Mutations in a nanobody modelled against LYR motif-containing protein 2

Target, LYR motif-containing protein 2 from Pyroglyphidae (possibly a single domain of it): MSRRRLQDNTLSLFHFIRRQRTLSLYRQFFRLIQKIDNKQQRMEIRNWIREEFYNMKHITDKELIDMNLTRGNNALKELENFLRQSHAFKD

Starting nanobody: QVQLVESGGGLVQAGGSLRLSCVVSGSISGIKWNGWYRQAPGKQRELVAAITSSGSTLYVDSVKGRFTISKDNAKKTVYLQMNSLKPEDTADYFCNLKMLGSFLTSVWGQGTQVTVSS

In silico complex, binder last:
């Protein structure tokens, strides 16, 4: 396998792994949002998160993709913590 | 370029009140929510109150009924009214806003210290 084919496979693997991580993060946000009891809050946060992931689709820079996935995972934890401590979830 | 400046912190006795202000410089277009965070010595920064662009509010249980978040879009100011203060409310308080465009567009102020004596 040539050095160029190794680099091409590594770049392709990079994008595949990041796509799977993006889909997983998207699902986790939506599962969390669906638990929110207040309909107006649920809709506003859903629309915000949908817009964030739509914007993420257009990022092609590898370092920005990784940084956004890391920040997205941190935002998910922060949001879940806050909603739980606020008793914002359905019973 | 958006900047946040907090004010209104200080020393207050338990049971007292303080009103924090957060003045936003720059455009408020695209802000999805504003939050007040606090960081006590030796602890991680935590979100305690948030207000959405529509004015809907959320509070952690430890401050519900005592703290009120509000905003004045004309003055580009977010407020945190803190009543019935307890020593455990002692912390640096930070204003934060979240904007559309990435998880990177979180903007922080410099913080304002609140000290509640028993």
């Amino acid at each position: 396998m040539s050095r160029r084919r190794l680099q091409d496979n590594t770049l392709s693997l990079f994008h595949f792994i990041r796509r799977q991580r993006t889909l997983s993060l998207y699902r986790q946000f939506f599962r969390l949002i669906q638990k929110i009891d207040n309909k107006q809050q649920r809709m506003e946060i859903r629309n915000w998160i949908r817009e964030e992931f739509y914007n993420m689709k257009h990022i092609t820079d590898k370092e920005l993709i990784d940084m956004n996935l890391t920040r997205g995972n941190n935002a998910l934890k922060e949001l879940e913590n806050f909603l739980r401590q606020s008793h914002a979830f359905k019973d | 370029q958006v900047q946040l400046v907090e004010s209104g912190g200080g020393l207050v006795q338990a049971g007292g009140s303080l009103r924090l202000s957060c003045v936003v410089s720059g455009s408020i277009s695209g802000i999805k929510w504003n939050g007040w965070y606090r960081q006590a010595p030796g602890k991680q920064r935590e979100l305690v109150a948030a207000i959405t662009s529509s004015g809907s509010t959320l509070y952690v249980d430890s401050v519900k009924g005592r703290f009120t978040i509000s905003k004045d879009n004309a003055k580009k100011t977010v407020y945190l009214q803190m009543n019935s203060l307890k020593p455990e409310d002692t912390a640096d308080y930070f204003c934060n806003l979240k904007m559309l465009g990435s998880f990177l567009t979180s903007v922080w102020g410099q913080g304002t210290q609140v000290t509640v004596s028993s």

The site was a largely helical surface on which the target's aromatic Phe29, Trp48, Phe53 and Phe82 lay among charged residues, including Glu44, Glu52, Arg71 and Glu78. The nanobody initially met it with all three CDR loops and part of its framework. All structures and binding effects described here were inferred by computation, and none was observed experimentally.

Numbering is sequential along each chain and follows no antibody scheme. Mutated residues belong to the nanobody, and their contact partners to the target. Each variant was made from, and compared with, the parent sequence, meaning the best design up to that point.

With p.Lys32Tyr/p.Leu58Ile/p.Ser102Phe, predicted affinity was much lower, and the starting sequence remained the parent. Lys32 in CDR1 had formed a salt bridge with target Glu51, which tyrosine cannot do. Leu58 in CDR2 had rested against Gln41 and Phe82, and the backbone of Ser102 in CDR3 had hydrogen-bonded to Glu52. The variant could not be placed reliably, so its contacts were unknown.

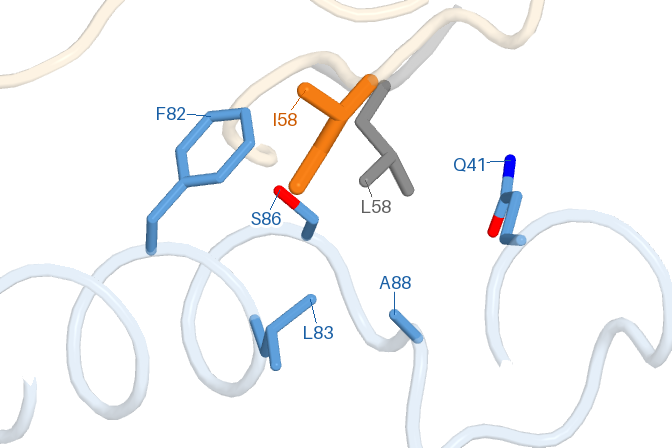
The p.Leu58Ile mutation overlaid on the parent pose near target Gln41 and Phe82, with the old side chain gray, the new one orange and target residues blue. In every panel, a dashed line is a polar contact in that particular model; the text follows the consensus of the predictions, so the two can differ.

The p.Thr52Ser/p.Ser102Lys variant was inferior by the score and was dropped. Thr52 in CDR2 had both touched and hydrogen-bonded to target Glu44; serine keeps the hydroxyl but lacks the methyl group. Lysine at 102 might have complemented target Glu52, although Arg71 was also nearby. No dependable binding geometry emerged to test either idea.

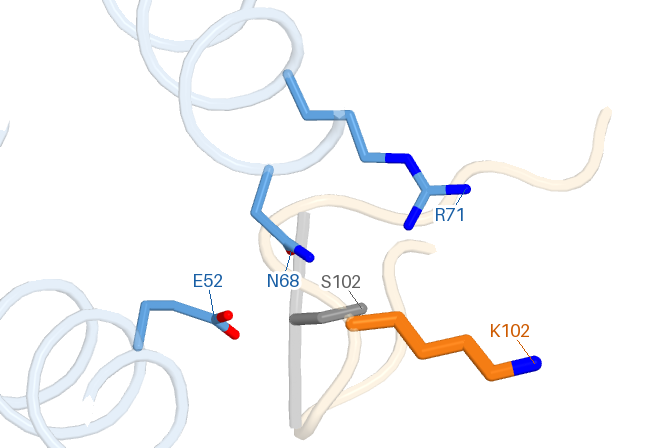
The p.Ser102Lys mutation with target Glu52, Asn68 and Arg71.

Predicted binding was improved by p.Leu58Arg/p.Gly101Asp/p.Phe103Trp, which became the parent sequence. In CDR3, Trp103 kept the phenylalanine's contacts with target Phe29, Glu52, Phe53, Met56, Arg71 and Gly72, and also reached Ala75. It added hydrogen bonds to Asn68 and, through its own backbone, to Trp48. A larger ring bearing an NH donor plausibly suited this hydrophobic pocket with its polar rim. Arg58 left Gln41 and Phe82 for a salt bridge with Asp37, contacts with Ser86 and Ala88, and a hydrogen bond to the His87 backbone. Asp101, like the glycine before it, only grazed the target.

The nanobody also settled differently: its Ile31 gained target Glu44, its Trp33 exchanged Trp48 for Ile45, and its Lys32 lost Trp48 and Glu51. No single mutation could be credited with the gain.

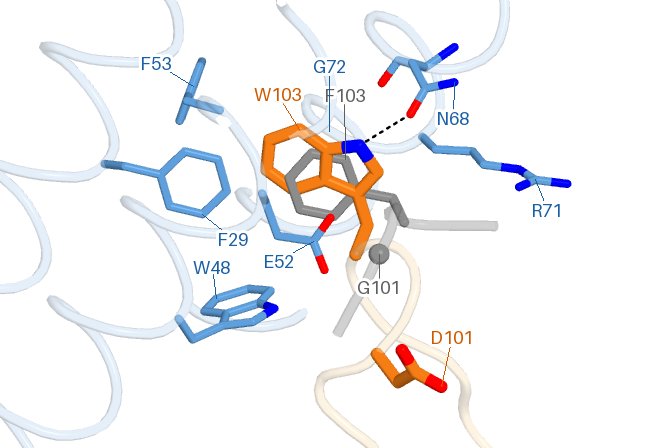
The p.Phe103Trp and p.Gly101Asp mutations with target Phe29, Trp48, Glu52, Phe53 and Asn68.

Two reversions, p.Arg58Leu/p.Trp103Phe, greatly reduced predicted binding and were not kept. They removed the groups that had bonded to target Asp37 and Asn68, and the modelled complex became uncertain. Since only Asp101 now differed from the start, that residue alone appeared insufficient for the earlier gain.

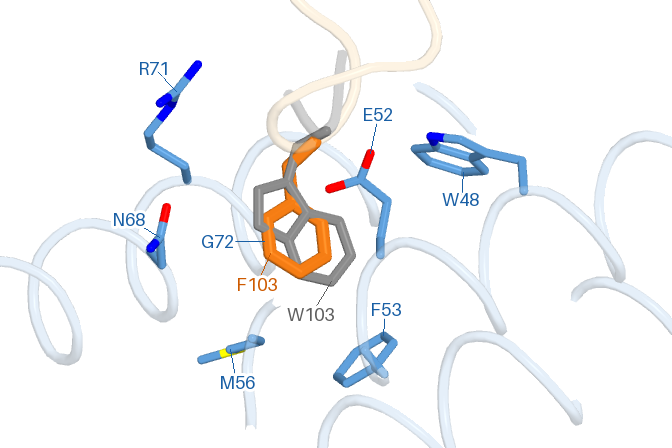
The p.Trp103Phe mutation with target Trp48, Phe53, Met56 and Asn68.

For p.Trp33Ser/p.Arg58Ser/p.Trp103Glu, predicted affinity was far lower, with no trustworthy placement, and the parent was retained. Trp33 in CDR1 had covered target Ile45, Leu79 and Phe82, a nonpolar patch that serine could hardly fill. Ser58 gave up the charge that paired with Asp37, while Glu103 would have brought a negative charge into the pocket beside Glu52.

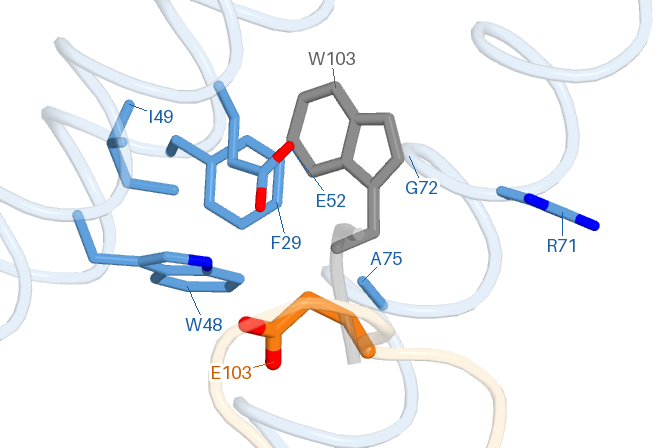
The p.Trp103Glu mutation overlaid on the parent pose near target Phe29, Trp48 and Glu52.

The CDR3 pair p.Leu104Phe/p.Ser106His was markedly inferior by the score and was discarded. Leu104 had lain against target Ala75 and Glu78, and Ser106 had just brushed Glu78. Two rigid rings may have crowded this stretch of helix, but the model was too uncertain to show it.

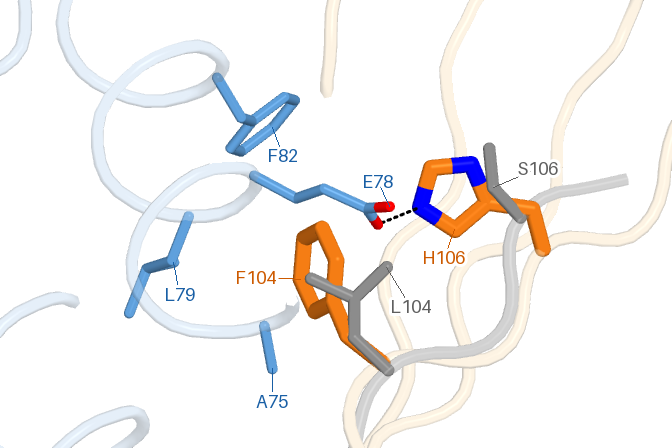
The p.Leu104Phe and p.Ser106His mutations with target Ala75, Glu78, Leu79 and Phe82.

Combining p.Ile31Val/p.Trp103Phe sharply reduced predicted binding, leaving the parent in place. Valine shortened the CDR1 side chain that touched target Glu44, and phenylalanine lacked the ring NH available to Asn68. Although both changes were conservative, no reliable complex was obtained.

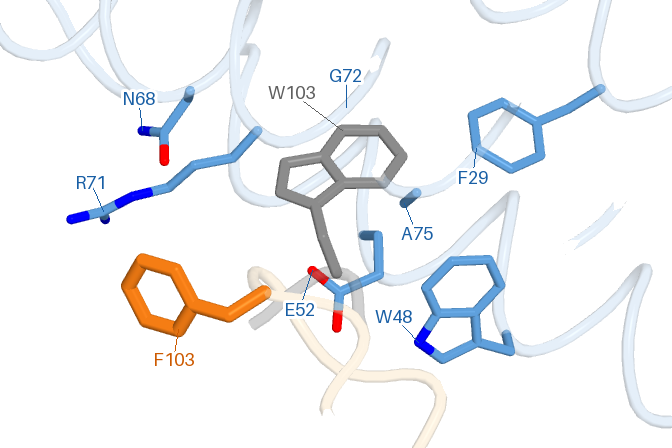
The p.Trp103Phe mutation with target Phe29, Glu52, Asn68 and Ala75.

Predicted affinity was lower for p.Ile31Val/p.Ser54Gly/p.Asp101Glu, which was set aside. Val31 still met target Glu44, and Glu101 remained peripheral, near Glu52. In CDR2, Gly54 lost the serine's contact with Gln40, and neighbouring Ser53 lost its hydrogen bond to Glu44, perhaps because the loop loosened. That Val31 was accommodated here cast suspicion on Phe103 in the preceding variant.

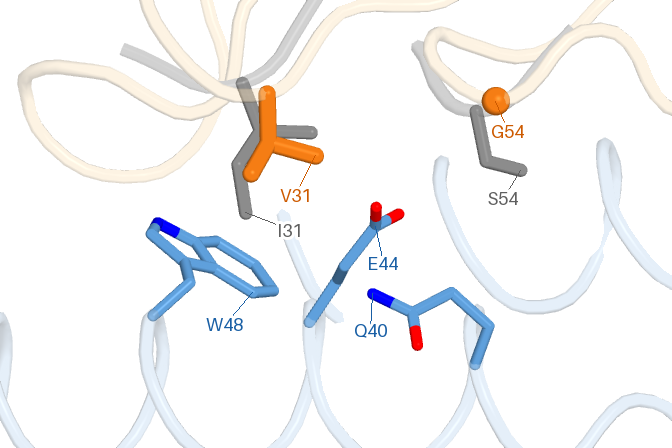
The p.Ile31Val and p.Ser54Gly mutations with target Gln40, Glu44 and Trp48.

Introducing p.Trp33His/p.Leu100Ser/p.Ser102Val gave much lower predicted affinity, and the variant was rejected. Histidine offered a smaller, more polar ring to target Ile45, Leu79 and Phe82, and serine replaced the CDR3 leucine that had leaned on Trp48. Branched Val102 might also have disturbed the backbone bond to Glu52. These remained conjectures, as the nanobody found no well-defined position.

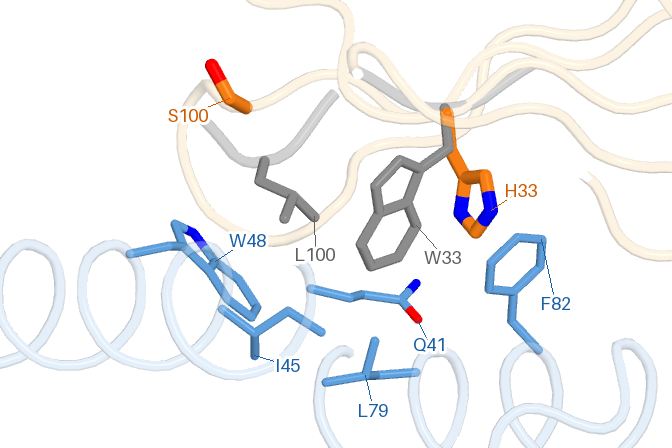
The p.Trp33His and p.Leu100Ser mutations overlaid on the parent pose near target Ile45, Trp48, Leu79 and Phe82.

The p.Lys98Ile/p.Asp101Trp variant was inferior by the score and did not replace the parent. Lys98 in CDR3 had combined contact with target Phe82 and a salt bridge to Glu78; isoleucine preserved only the former. Trp101, despite its size, scarcely engaged Trp48 or Glu52. Contacts were gained elsewhere, including nanobody Leu104 with target Leu79, but they seemingly did not offset the lost charge pair.

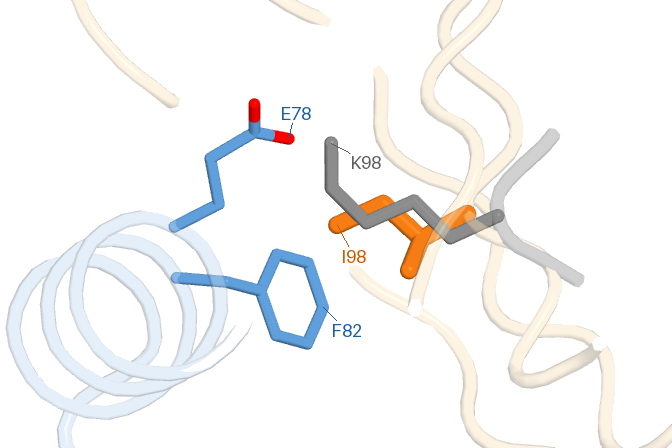
The p.Lys98Ile mutation with target Glu78 and Phe82.

Under p.Leu100Ser/p.Trp103Phe/p.Thr105Glu, predicted binding was strongly reduced, and none of the mutations was carried forward. The first two withdrew hydrophobic surface from target Trp48 and the adjoining pocket. The third added a charge at a CDR3 position that had no consistent partner. Without a dependable model, their effects could not be separated.

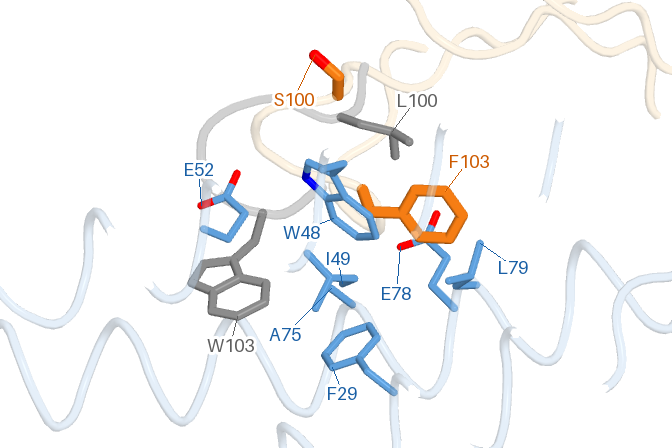
The p.Trp103Phe and p.Leu100Ser mutations overlaid on the parent pose near target Phe29, Trp48 and Glu52.

Predicted affinity was lower with p.Ser54Gly/p.Leu100Ala/p.Asp101Gly, so the parent stood. Gly54 lost target Gln40, Ala100 met Glu51 where leucine had met Trp48, and the Gly101 backbone hydrogen-bonded to Glu52. The nanobody moved, regaining starting contacts such as the salt bridge from its Lys32 to target Glu51, while its Trp33 left Ile45. The smaller side chains may have supported the parent's arrangement less well.

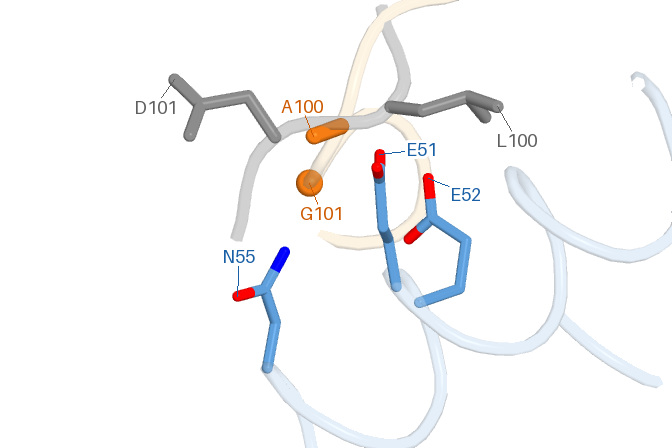
The p.Leu100Ala and p.Asp101Gly mutations, with the parent laid onto the variant's pose, near target Glu51, Glu52 and Asn55.

The double reversion p.Asp101Gly/p.Trp103Phe was far inferior by the score and was abandoned. Asp101 had hardly touched the target, whereas Trp103 had occupied the pocket and bonded to Asn68. The variant, whose placement was unresolved, amounted to the starting sequence plus Arg58, so the arginine alone also seemed insufficient.

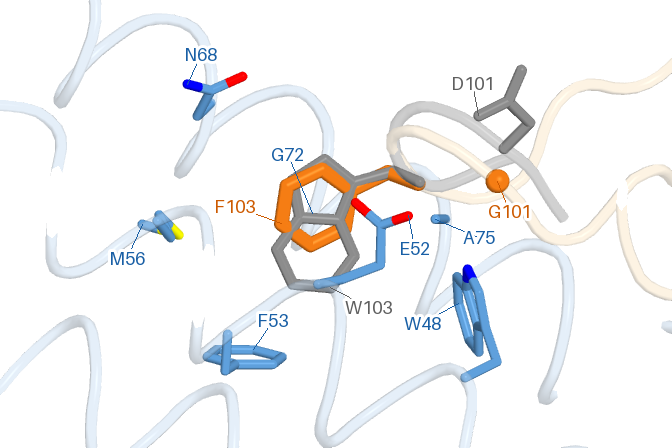
The p.Trp103Phe and p.Asp101Gly mutations with target Trp48, Glu52, Phe53 and Asn68.

With p.Trp33Met/p.Asp101Gly, predicted binding was greatly reduced, and the parent was again kept. Met33 touched target Trp48 and Phe82 but not Ile45 or Leu79, and Gly101 bonded to Glu52 through its backbone. CDR2 gained hydrogen bonds to Glu44, yet nanobody Ile31, Lys98 and Leu100 lost their contacts with Glu44, Phe82 and Trp48, respectively. A flexible methionine was probably a poor substitute for the broad indole, although Gly101 may have contributed.

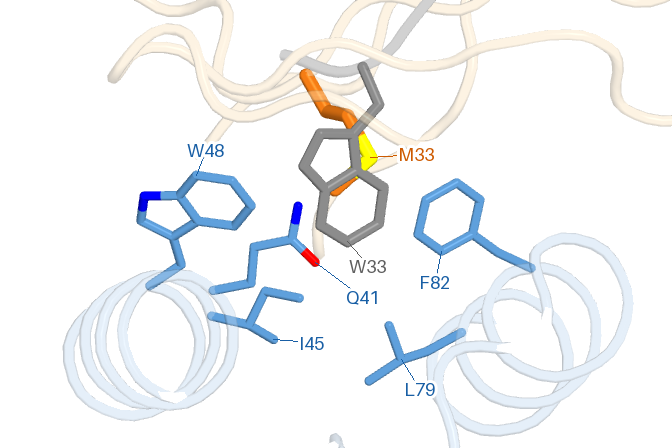
The p.Trp33Met mutation with target Ile45, Trp48, Leu79 and Phe82.

The adjacent mutations p.Ser102Gly/p.Trp103Phe gave far lower predicted affinity and were not adopted. Glycine could in principle keep the serine's backbone bond to target Glu52, but it would add flexibility just where the pocket residue had shrunk. No convincing bound arrangement was found.

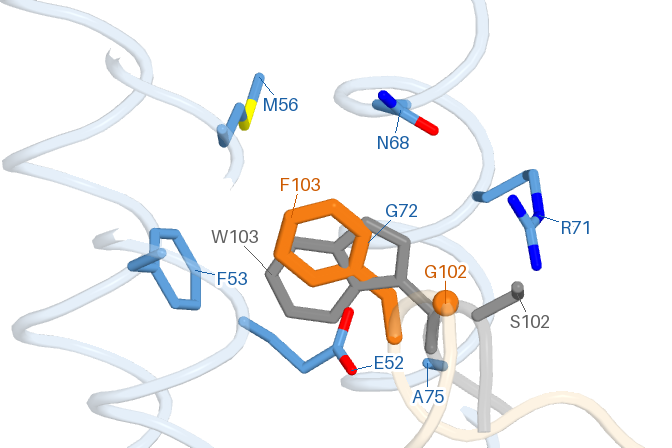
The p.Trp103Phe and p.Ser102Gly mutations with target Glu52, Met56, Asn68 and Arg71.

Predicted binding was heavily reduced by p.Ile31Tyr/p.Asp101Arg/p.Trp103Asn, and the parent persisted. Tyrosine enlarged the residue facing target Glu44, and arginine reversed the charge near Glu52. Asparagine could donate hydrogen bonds but could not supply the indole's surface against Phe29, Phe53 and Met56. The new contacts could not be established.

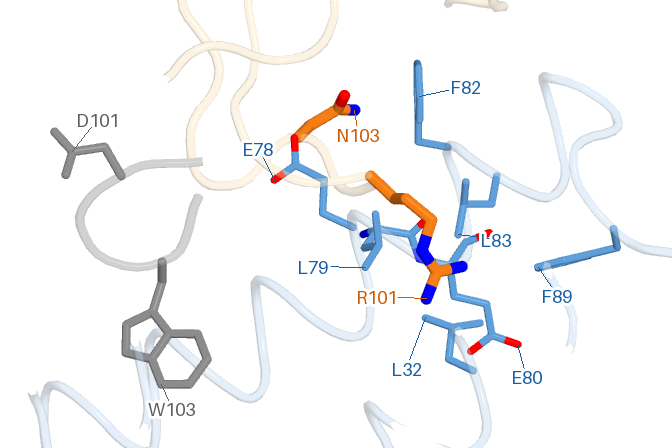
The p.Trp103Asn and p.Asp101Arg mutations overlaid on the parent pose, with target Glu78, Leu79, Phe82 and Leu83.

The p.Lys32Tyr/p.Arg58Tyr variant was far superior by the score and became the parent sequence. Tyr58 gave up the arginine's salt bridge with target Asp37, hydrogen-bonded to the Gln85 backbone, and lay against Ser86 and His87. A flat ring with a hydroxyl plausibly suited this helix end, providing both surface and a donor. Elsewhere, nanobody Leu104 reached target Leu79, Trp103 exchanged its backbone bond to Trp48 for close contact, and Ser53 lost its bond to Glu44. Neither lysine nor tyrosine at 32 had a persistent partner. The contacts therefore pointed to Tyr58, but an indirect effect of Tyr32 could not be excluded.

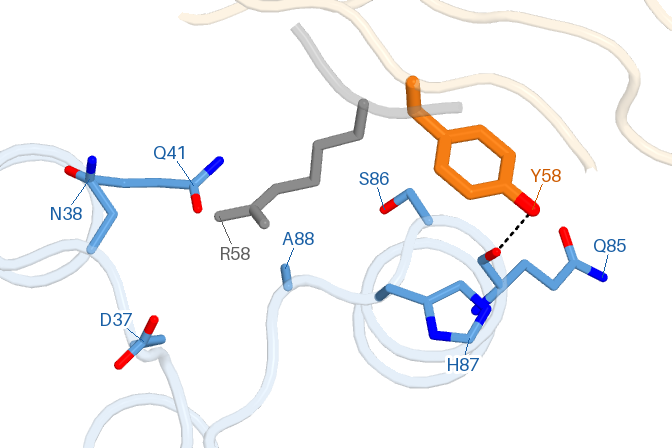
The p.Arg58Tyr mutation with target Asp37, Gln85, Ser86 and His87.

Against this parent, p.Trp33Met/p.Ser102Gly/p.Leu104Phe had much lower predicted affinity and was discarded. It altered the indole covering target Ile45, Leu79 and Phe82, the serine whose backbone bonded to Glu52 and Arg71, and the leucine fitted against Ala75, Glu78 and Leu79. The complex was too poorly defined to show which change mattered most.

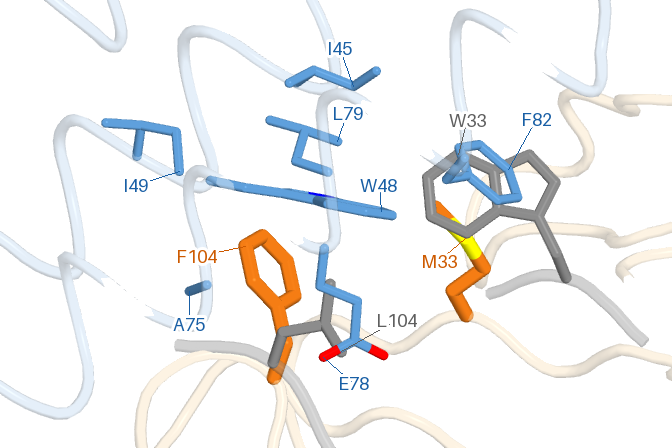
The p.Leu104Phe and p.Trp33Met mutations with target Ile45, Ala75, Leu79 and Phe82.

For p.Trp103Phe/p.Leu104Phe, predicted binding was severely reduced, and the parent was retained. The pocket residue lost size and its donor for target Asn68, while its neighbour gained bulk against Ala75, Glu78 and Leu79. The nanobody could not be positioned with confidence, suggesting that an extra ring at 104 did not make up for a smaller one at 103.

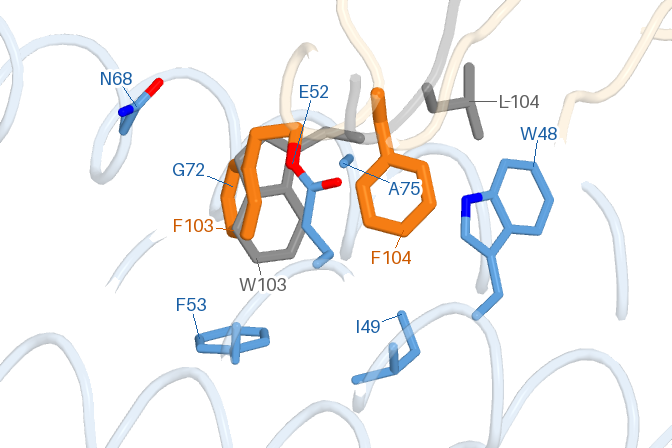
The p.Trp103Phe and p.Leu104Phe mutations with target Trp48, Glu52, Asn68 and Ala75.

The best design overall was p.Lys32Tyr/p.Leu58Tyr/p.Gly101Asp/p.Phe103Trp relative to the start. Its predicted affinity was much higher than that of the starting nanobody, and its interface was modelled with confidence.

Final nanobody: QVQLVESGGGLVQAGGSLRLSCVVSGSISGIYWNGWYRQAPGKQRELVAAITSSGSTYYVDSVKGRFTISKDNAKKTVYLQMNSLKPEDTADYFCNLKMLDSWLTSVWGQGTQVTVSS

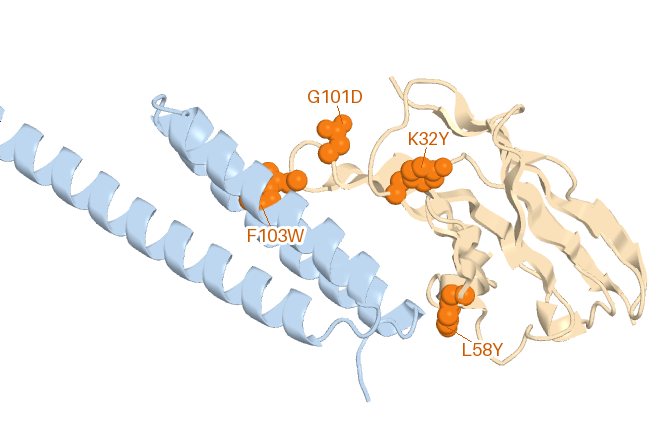
The whole final complex, with the target pale blue, the nanobody pale orange and side chains that differ from the start as orange spheres.

Taken together, the predictions favored a large aromatic residue with a hydrogen-bond donor, Trp103, in the target pocket formed around Phe29, Phe53, Met56 and Asn68. They also favored broad nonpolar cover of target Ile45, Leu79 and Phe82 by nanobody Trp33, with Leu47 and Ala50 also meeting Phe82. Leucines at 100 and 104 suited target Trp48 and the Ala75 to Leu79 stretch. The preferred polar contacts were Tyr58 with the target Gln85 backbone, Lys98 and Ser106 with target Glu78, and the Ser102 backbone with target Glu52 and Arg71. Nanobody Tyr32 and Asp101 had no clear direct role.

The predictions argued against smaller or more polar residues at nanobody positions 33, 100 and 103, phenylalanine at 104, loss of the charge at 98, and glycine at 54 or 102. Because every variant combined mutations, these preferences remained inferences, with the most consistent support for keeping both tryptophans.